# Side-chain swaps in an antibody Fv against the ribonuclease VapC

## The starting design

The starting design is an antibody Fv that lies across a partly helical face of the bacterial ribonuclease VapC. All structures and binding outcomes described here are computed predictions, not assay results.

Target: MSFVLDTDHCVAVLRGRLDVNRFVEPGAMLYITAITVSELIYGAHKSDRPEVHMAAIDELLAAVVVLPFDTSAARQTGQLKDGLRRAGLLPGEADLQIAGIVLSYGHTLVTHNRRHFERVPGLELVDWL

Starting Fv: VH: QVQLQQSGTELMRPGASVKISCKAFGYNFTLNRMNWMKQRPGQGLDWIGYIFPARGTTTNNRKFKGKATLTVDRSSSTAYMELSSLTSEDSAVYYCAREKLFQYYLDYWGQGTLVTVSA VL: DIVLTQSPTYLAVSLGQRATISCRASESVYEDDINYLHWYQQKPGQPPKLLIYRASDLASGIPARFSGSGSRTDFTLTINPVETDDVATYYCQQGYGLSSTFGSGTKLEIK

Backbone model:
């Protein structure tokens, strides 16, 4: 079972408020998306102490694997976007791209925002918060 | 259960090198820092440094730069510390300890490895 | 490096009484509502054991008679009531700076 943390989980980890060891078996890898990296970097640059937050993000990146937004993820995102638009359930672009990446790898998305992702067909969800 | 098992006592000569091990059980080895500490007999604790096993990246206390080298073998969930150019000042008990990701405290410690350097 | 100064170096307390151990940091170890100051117990021949993390949070399996308080630079470990099992050396440790550091220790004995 492979887990991809969304942005809110990464923030909880960075702030020391989430112990991932409760959920991840020995030998398993943790993943985040490149989309989440972009959101974390933006948050750090907006903060009143960008260098401190950037250093913490670099430590997170040393511990996890970053999943790219590649062609397979882009295909998933495009199909997903059309389907959700037709159903009137279109979430934000970052959420769509995260979902597309996670679907392309067949991983489980770890999110506290079940409303944003529960309508995504085939997407496995868990909440660690 | 979380357990850290260290290698046994080392009796060394000045100028030699020694590599001690810390095998991790019962948790995800790659997601957590492994820290190393030095404690000379009857004295306090000196932090040597840590390693992130996922990427093998390290941060060392400047006092131990060139003295201590930290490595891991992810397949065996084992951390290593190599001490080089041993002197009597290196005679101590050395501990490994787990630091959970972004928690910044040491929740489980190995039993310690005594290194004695005759001088 | 952040220097941690513990006092007293040696403490003798009667069974059932309160023991108080101080740790003062040369710089604040506080950020974003977290104090990165931790307490450990070490008995002879044993590794240190985590007692209190983040100034005041009790570690798993540690009795409630251990407590921690303080913020930024001034911290206190309290043992109340003191029991025979508490004879040990106690260390504070900070995880805020680039290099982690420990206090010099406080040896607790029963009078």
């Amino acid at each position: 079972m492979s887990f991809v943390l969304d942005t809110d989980h990464c923030v909880a980890v960075l702030r020391g408020r989430l112990d991932v060891n409760r959920f991840v078996e020995p030998g398993a890898m943790l993943y985040i998306t490149a989309i989440t990296v972009s959101e974390l970097i933006y948050g750090a640059h907006k903060s009143d102490r960008p260098e401190v937050h950037m250093a913490a993000i670099d430590e997170l990146l040393a511990a996890v694997v970053v999943l790219p937004f590649d062609t397979s993820a882009a295909r998933q995102t495009g199909q997903l976007k059309d389907g959700l638009r037709r159903a009137g359930l279109l979430p934000g672009e970052a959420d769509l791209q995260i979902a597309g990446i996670v679907l392309s790898y067949g991983h489980t998305l770890v999110t506290h925002n079940r409303r944003h992702f529960e309508r995504v067909p085939g997407l496995e969800l868990v909440d660690w918060l | 259960q979380v357990q850290l098992q260290q290698s046994g006592t080392e009796l060394m000569r000045p100028g030699a090198s020694v590599k001690i091990s810390c095998k991790a059980f019962g948790y995800n080895f790659t997601l957590n820092r492994m820290n190393w500490m030095k404690q000379r007999p009857g004295q306090g604790l000196d932090w040597i440094g840590y390693i992130f096993p996922a990427r093998g990246t390290t941060t060392n206390n400047r006092k131990f730069k060139g003295k201590a080298t930290l490595t891991v073998d992810r397949s065996s969930s084992t951390a290593y510390m190599e001490l080089s150019s041993l002197t009597s000042e290196d005679s101590a008990v050395y501990y490994c300890a787990r630091e959970k990701l972004f928690q910044y405290y040491l929740d489980y410690w190995g039993q310690g490895t005594l290194v004695t350097v005759s001088a | 490096d952040i220097v941690l100064t513990q006092s007293p170096t040696y403490l003798a307390v009667s069974l059932g009484q309160r023991a108080t151990i101080s740790c003062r940091a040369s710089e604040s170890v506080y950020e974003d509502d977290i104090n990165y100051l931790h307490w450990y117990q070490q008995k002879p021949g044993q590794p240190p054991k985590l007692l209190i993390y983040r100034a005041s949070d009790l570690a798993s399996g540690i009795p409630a008679r251990f407590s921690g308080s303080g913020s930024r630079t001034d911290f206190t470990l309290t043992i109340n009531p003191v029991e025979t099992d508490d004879v040990a050396t106690y260390y504070c440790q900070q995880g805020y700076g680039l290099s982690s550091t420990f206090g010099s220790g406080t040896k607790l004995e029963i009078k």

Numbering is sequential along each chain. Binder residues are marked HC (heavy chain) or LC (light chain), and unmarked residue numbers belong to the target.

In CDR-H3, HC Leu101 and HC Phe102 rest on a largely nonpolar patch that includes Val13, Leu60 and Ala63. Salt bridges join HC Lys100 to Asp19 and HC Arg33 to Glu59. CDR-H2 lies along the helix bearing Ala62 and Ala63, while HC Asn28 holds the loop from Glu25 to Ala28. Each mutant is compared with its parent, the best design up to that point.

## HC Lys100 to Asn

This CDR-H3 lysine forms a salt bridge with Asp19 and also lies against Asn21. The mutant is a poorer predicted binder. Asparagine makes no lasting contact, and CDR-H1 loses part of its hold. A short, neutral side chain probably cannot replace the reach and charge that suit Asp19.

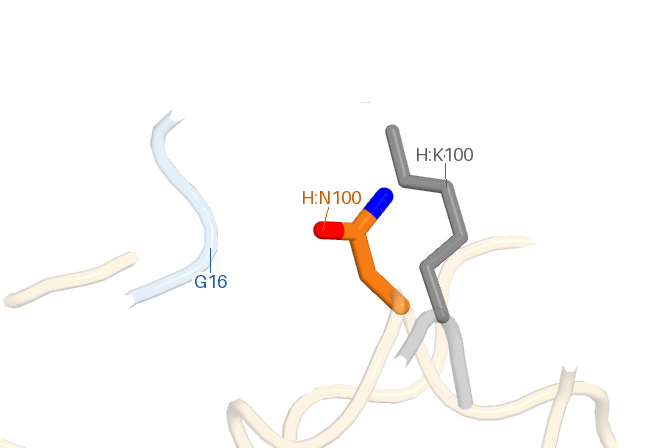
HC Lys100 to Asn near target Gly16, with the old side chain in gray, the new in orange and the target in blue. In every panel, a dashed line is a polar contact in that particular model; the discussion ignores those that don't recur across predictions.

## HC Tyr50 to Asn

HC Tyr50, in CDR-H2, only grazes Glu59. Swapping it gives a far poorer predicted binder, for which no pose can be modelled with confidence. So slight a contact does not explain the loss, though the ring may support the neighbouring loops.

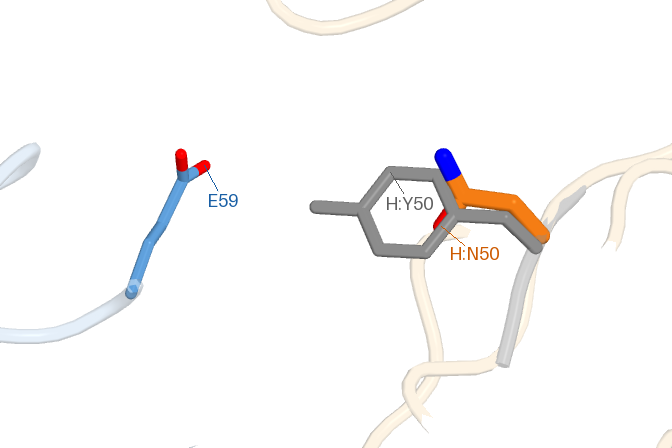
HC Tyr50 to Asn beside target Glu59, with the mutant laid onto the parent's pose.

## LC Gly95 to Gln

LC Gly95 sits in CDR-L3, with no steady hold on the target. The glutamine mutant is a better predicted binder and becomes the parent. Glutamine makes no lasting contact either, but the pose shifts: HC Arg33 and HC Leu101 pack against Glu59, HC Tyr104 hydrogen-bonds to the Leu14 backbone, and HC Asn28 releases its loop. The benefit appears indirect, perhaps arising from a less flexible CDR-L3.

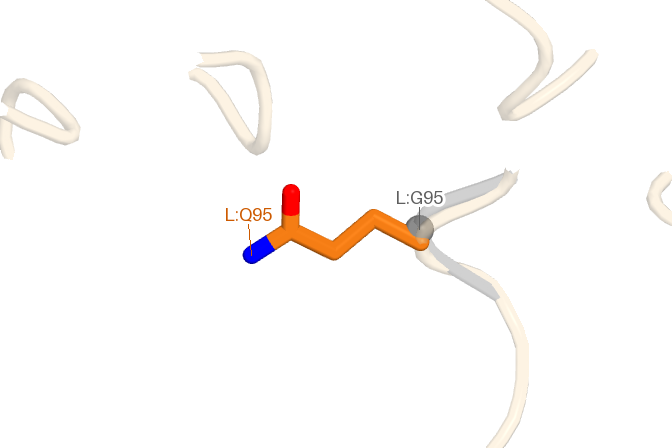
LC Gly95 to Gln, with no target residue close enough to draw.

## LC Tyr96 to Arg

The adjacent LC Tyr96 packs against Arg49 and hydrogen-bonds to it through its own backbone. With arginine here, the design is a poorer predicted binder. The new residue loses touch with the target, and the pose moves, undoing the contacts just gained. Repulsion between the two arginines is a plausible cause, as is the loss of the ring.

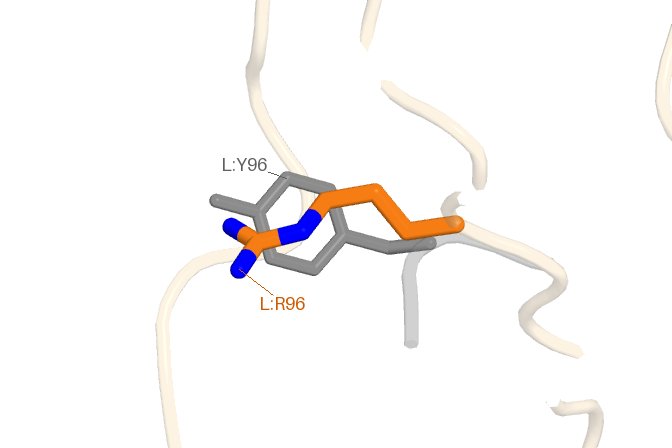
LC Tyr96 to Arg, with no target residue near enough to show.

## HC Phe52 to Leu

In the parent, this CDR-H2 ring covers Glu59 and Ala62. The mutant is a comparable predicted binder, so the parent stays. Leucine settles on Ala62 and Ala63, and in the shifted pose CDR-H1 gains contacts while those around Glu59 thin out. Either nonpolar side chain seems adequate for this helix surface.

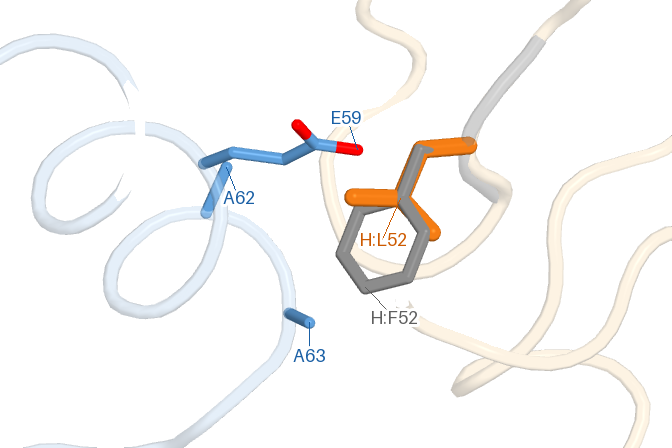
HC Phe52 to Leu with target Glu59, Ala62 and Ala63.

## HC Gln103 to Tyr

HC Gln103, in CDR-H3, now only brushes Gly16. Tyrosine makes neither a better nor a poorer predicted binder and is not kept. It packs on Gly16 and hydrogen-bonds to its backbone, but HC Tyr104 loses its bond to Leu14, and LC Glu31 approaches the like-charged Asp48. Gains and losses may simply cancel.

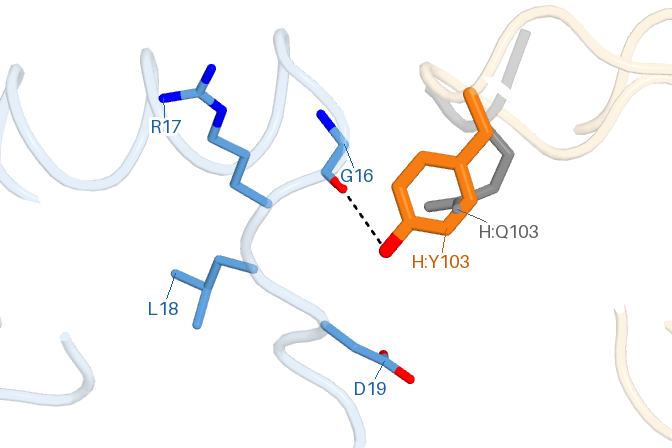
HC Gln103 to Tyr beside the target loop from Gly16 to Asp19.

## HC Phe102 to Ile

HC Phe102 spans Val13, Leu14, Ala56, Glu59 and Leu60. The swap yields a far poorer predicted binder. Isoleucine retains all these partners except Glu59, so contacts alone hardly account for the drop. Its branching close to the backbone may fit the loop badly.

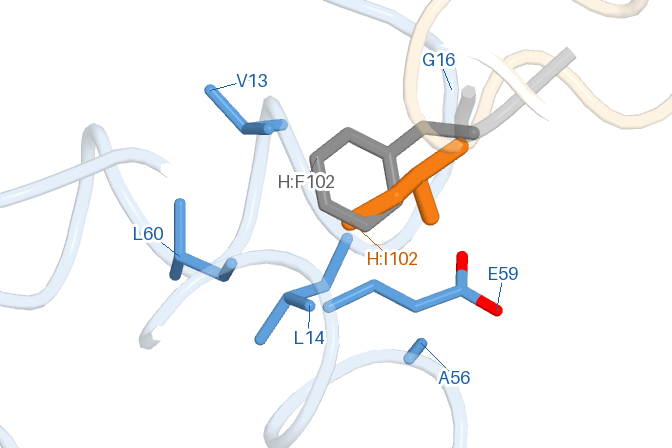
HC Phe102 to Ile among target Val13, Leu14, Gly16, Ala56, Glu59 and Leu60.

## LC Tyr36 to Gly

This CDR-L1 tyrosine lightly touches Arg15 and Arg49. Without its ring, the Fv is a poorer predicted binder. Glycine makes no steady contact, and the pose shifts, costing packing on Glu59 and the bond to Leu14. The tyrosine may brace the binding loops more than it grips the target.

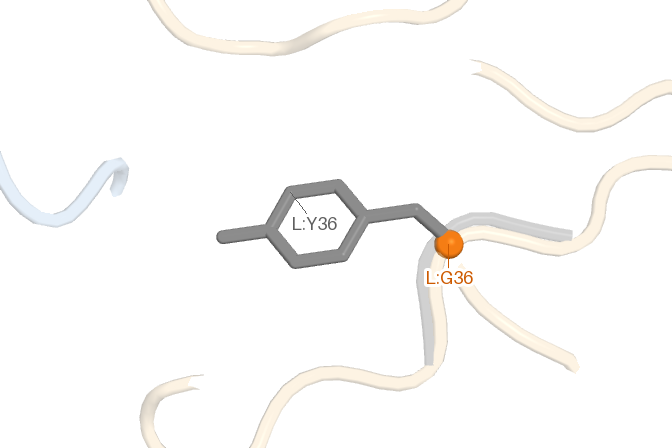
LC Tyr36 to Gly, with no target residue within drawing range.

## HC Tyr104 to Phe

HC Tyr104, in CDR-H3, hydrogen-bonds to the Leu14 backbone. The mutant proves a poorer predicted binder. Phenylalanine packs against Leu14 and Arg15 instead, while HC Leu101 slips off Glu59. Since the swap removes only a hydroxyl, that group's hydrogen bonding is probably worth more than the new packing.

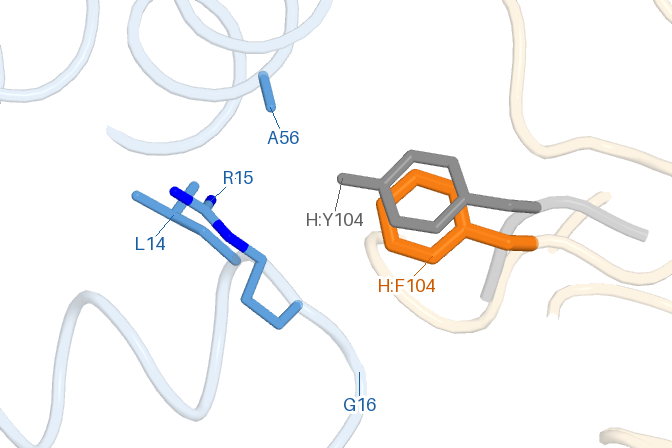
HC Tyr104 to Phe near target Leu14, Arg15, Gly16 and Ala56.

## HC Phe102 to Gly

HC Phe102 still lies across the patch formed by Val13, Leu14, Ala56, Glu59 and Leu60. A better predicted binder results, and it becomes the parent, retaining LC Gln95. The glycine forms a backbone-to-backbone hydrogen bond with Gly16. HC Leu101 takes over the packing on Ala56 and Leu60, and HC Tyr104 leaves the Leu14 backbone and meets Val52.

Read alongside the isoleucine mutant, this suggests that loop shape matters more here than nonpolar bulk. Glycine may let the backbone approach the target while a neighbour covers the patch.

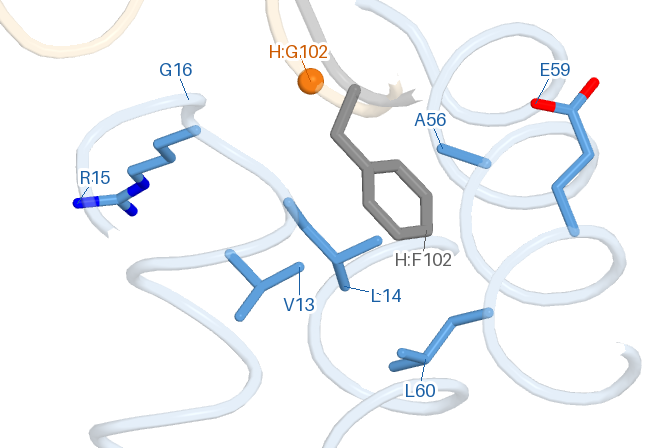
HC Phe102 to Gly near target Val13 to Gly16, Ala56, Glu59 and Leu60.

## HC Ala54 to Leu

The small HC Ala54, in CDR-H2, just reaches Ala62. Leucine makes the design a better predicted binder and joins the two earlier swaps in a new parent. It packs against Met29, Ala63, Val64 and Val65. As the pose adjusts, HC Asn28 regains its loop, although HC Leu31 leaves Ala62 and Ala63. The larger side chain likely covers nonpolar surface beyond alanine's reach.

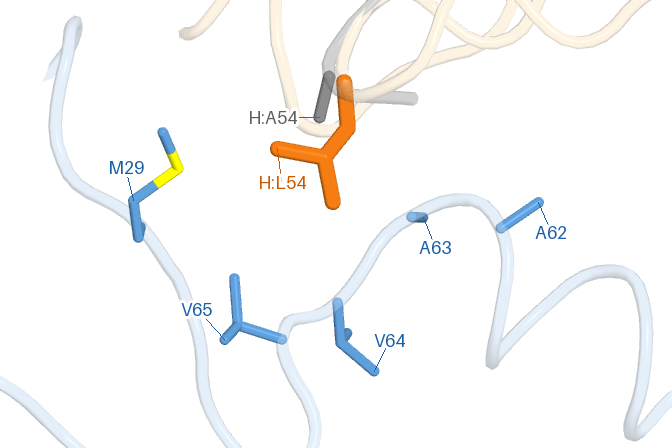
HC Ala54 to Leu against target Met29 and Ala62 to Val65.

## HC Leu101 to Lys

In this parent, HC Leu101 rests on Val13 and Ala63. Its lysine mutant is a poorer predicted binder. Lysine merely skims Val13 and Gly16, and the pose shifts, detaching HC Asn28. A charged side chain is probably ill suited to this nonpolar site.

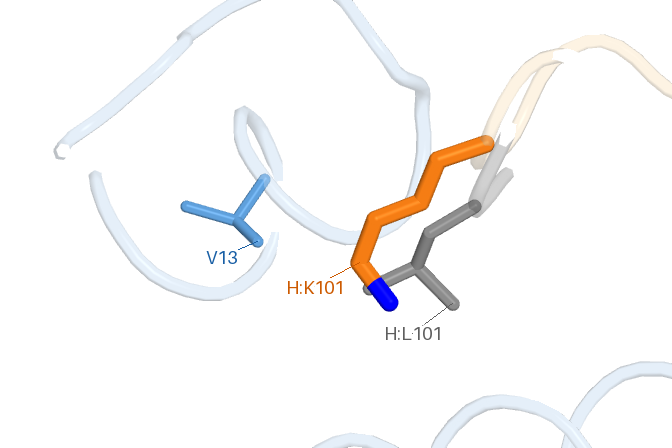
HC Leu101 to Lys beside target Val13.

## HC Tyr27 to Arg

HC Tyr27, in CDR-H1, makes only glancing contact with Pro26. The swap produces a far poorer predicted binder. Arginine packs on Asn21 and Pro26, yet the pose changes and the adjacent HC Asn28 loses its hold on the target loop. An aromatic residue here often supports CDR-H1, so the damage may be to that loop's shape.

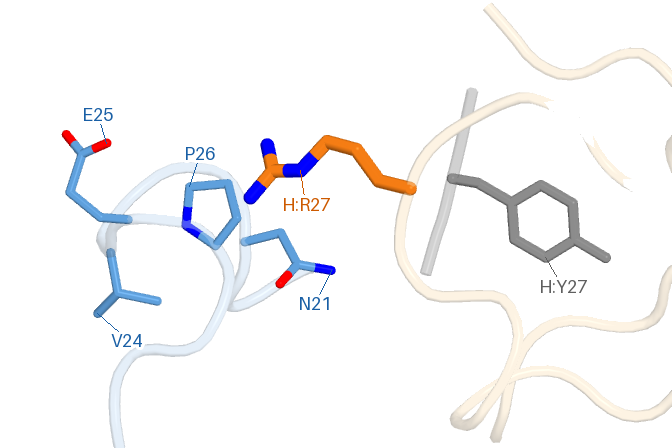
HC Tyr27 to Arg near target Asn21, Val24, Glu25 and Pro26.

## HC Leu101 to Tyr

HC Leu101 again starts out against Val13 and Ala63. Compared with the parent, this mutant is a far poorer predicted binder. Tyrosine keeps Val13 but loses Ala63, and the surrounding contacts change much as they do with lysine. Together, the two swaps suggest that the site prefers a compact aliphatic side chain to a charged or bulky one.

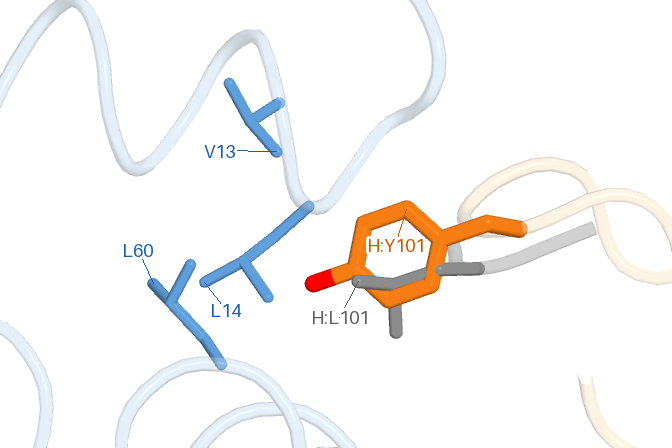
HC Leu101 to Tyr with target Val13, Leu14 and Leu60.

## The final design

The best design combines LC Gly95 to Gln, HC Phe102 to Gly and HC Ala54 to Leu. It is a far better predicted binder than the start, and its interface is modelled with confidence.

Final Fv: VH: QVQLQQSGTELMRPGASVKISCKAFGYNFTLNRMNWMKQRPGQGLDWIGYIFPLRGTTTNNRKFKGKATLTVDRSSSTAYMELSSLTSEDSAVYYCAREKLGQYYLDYWGQGTLVTVSA VL: DIVLTQSPTYLAVSLGQRATISCRASESVYEDDINYLHWYQQKPGQPPKLLIYRASDLASGIPARFSGSGSRTDFTLTINPVETDDVATYYCQQQYGLSSTFGSGTKLEIK

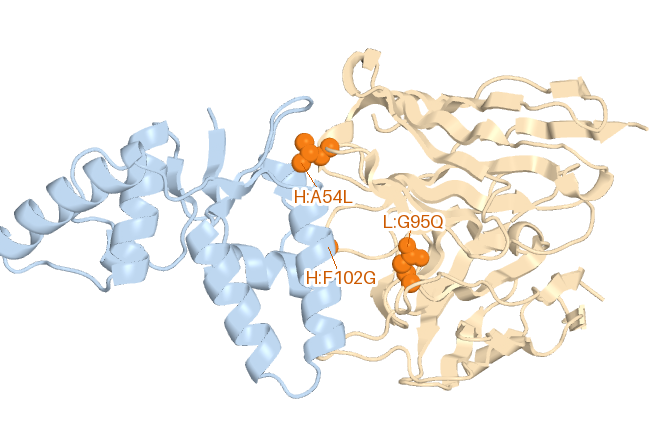
The final complex, with the target in pale blue, the binder in pale orange and the changed side chains as orange spheres.

## What VapC wants from a binder

The predictions favor aliphatic side chains at two nonpolar sites: HC Leu101 on Val13 and Ala63, and HC Leu54 on Met29 and Ala63 to Val65. Beside these, HC 52 accepts phenylalanine or leucine.

Polar partners surround this core. HC Lys100 pairs with Asp19, while Glu59 takes a salt bridge from HC Arg33 and hydrogen bonds from HC Tyr50 and HC Tyr104. Arg49 meets LC Glu31 and LC Tyr96, and HC Asn28 bonds to the backbone of Glu25 and Ala28. Of these binder residues, only the lysine and the tyrosines are tested by swaps.

The predictions also favor glycine at HC 102 and glutamine at LC 95, possibly through their effects on loop shape. They count against isoleucine at HC 102, charge or bulk at HC 101, arginine at LC 96, and losing the charge at HC 100 or the hydroxyl at HC 104. They likewise favor keeping HC Tyr27, HC Tyr50 and LC Tyr36, which matter more than their light contacts in the parents would suggest.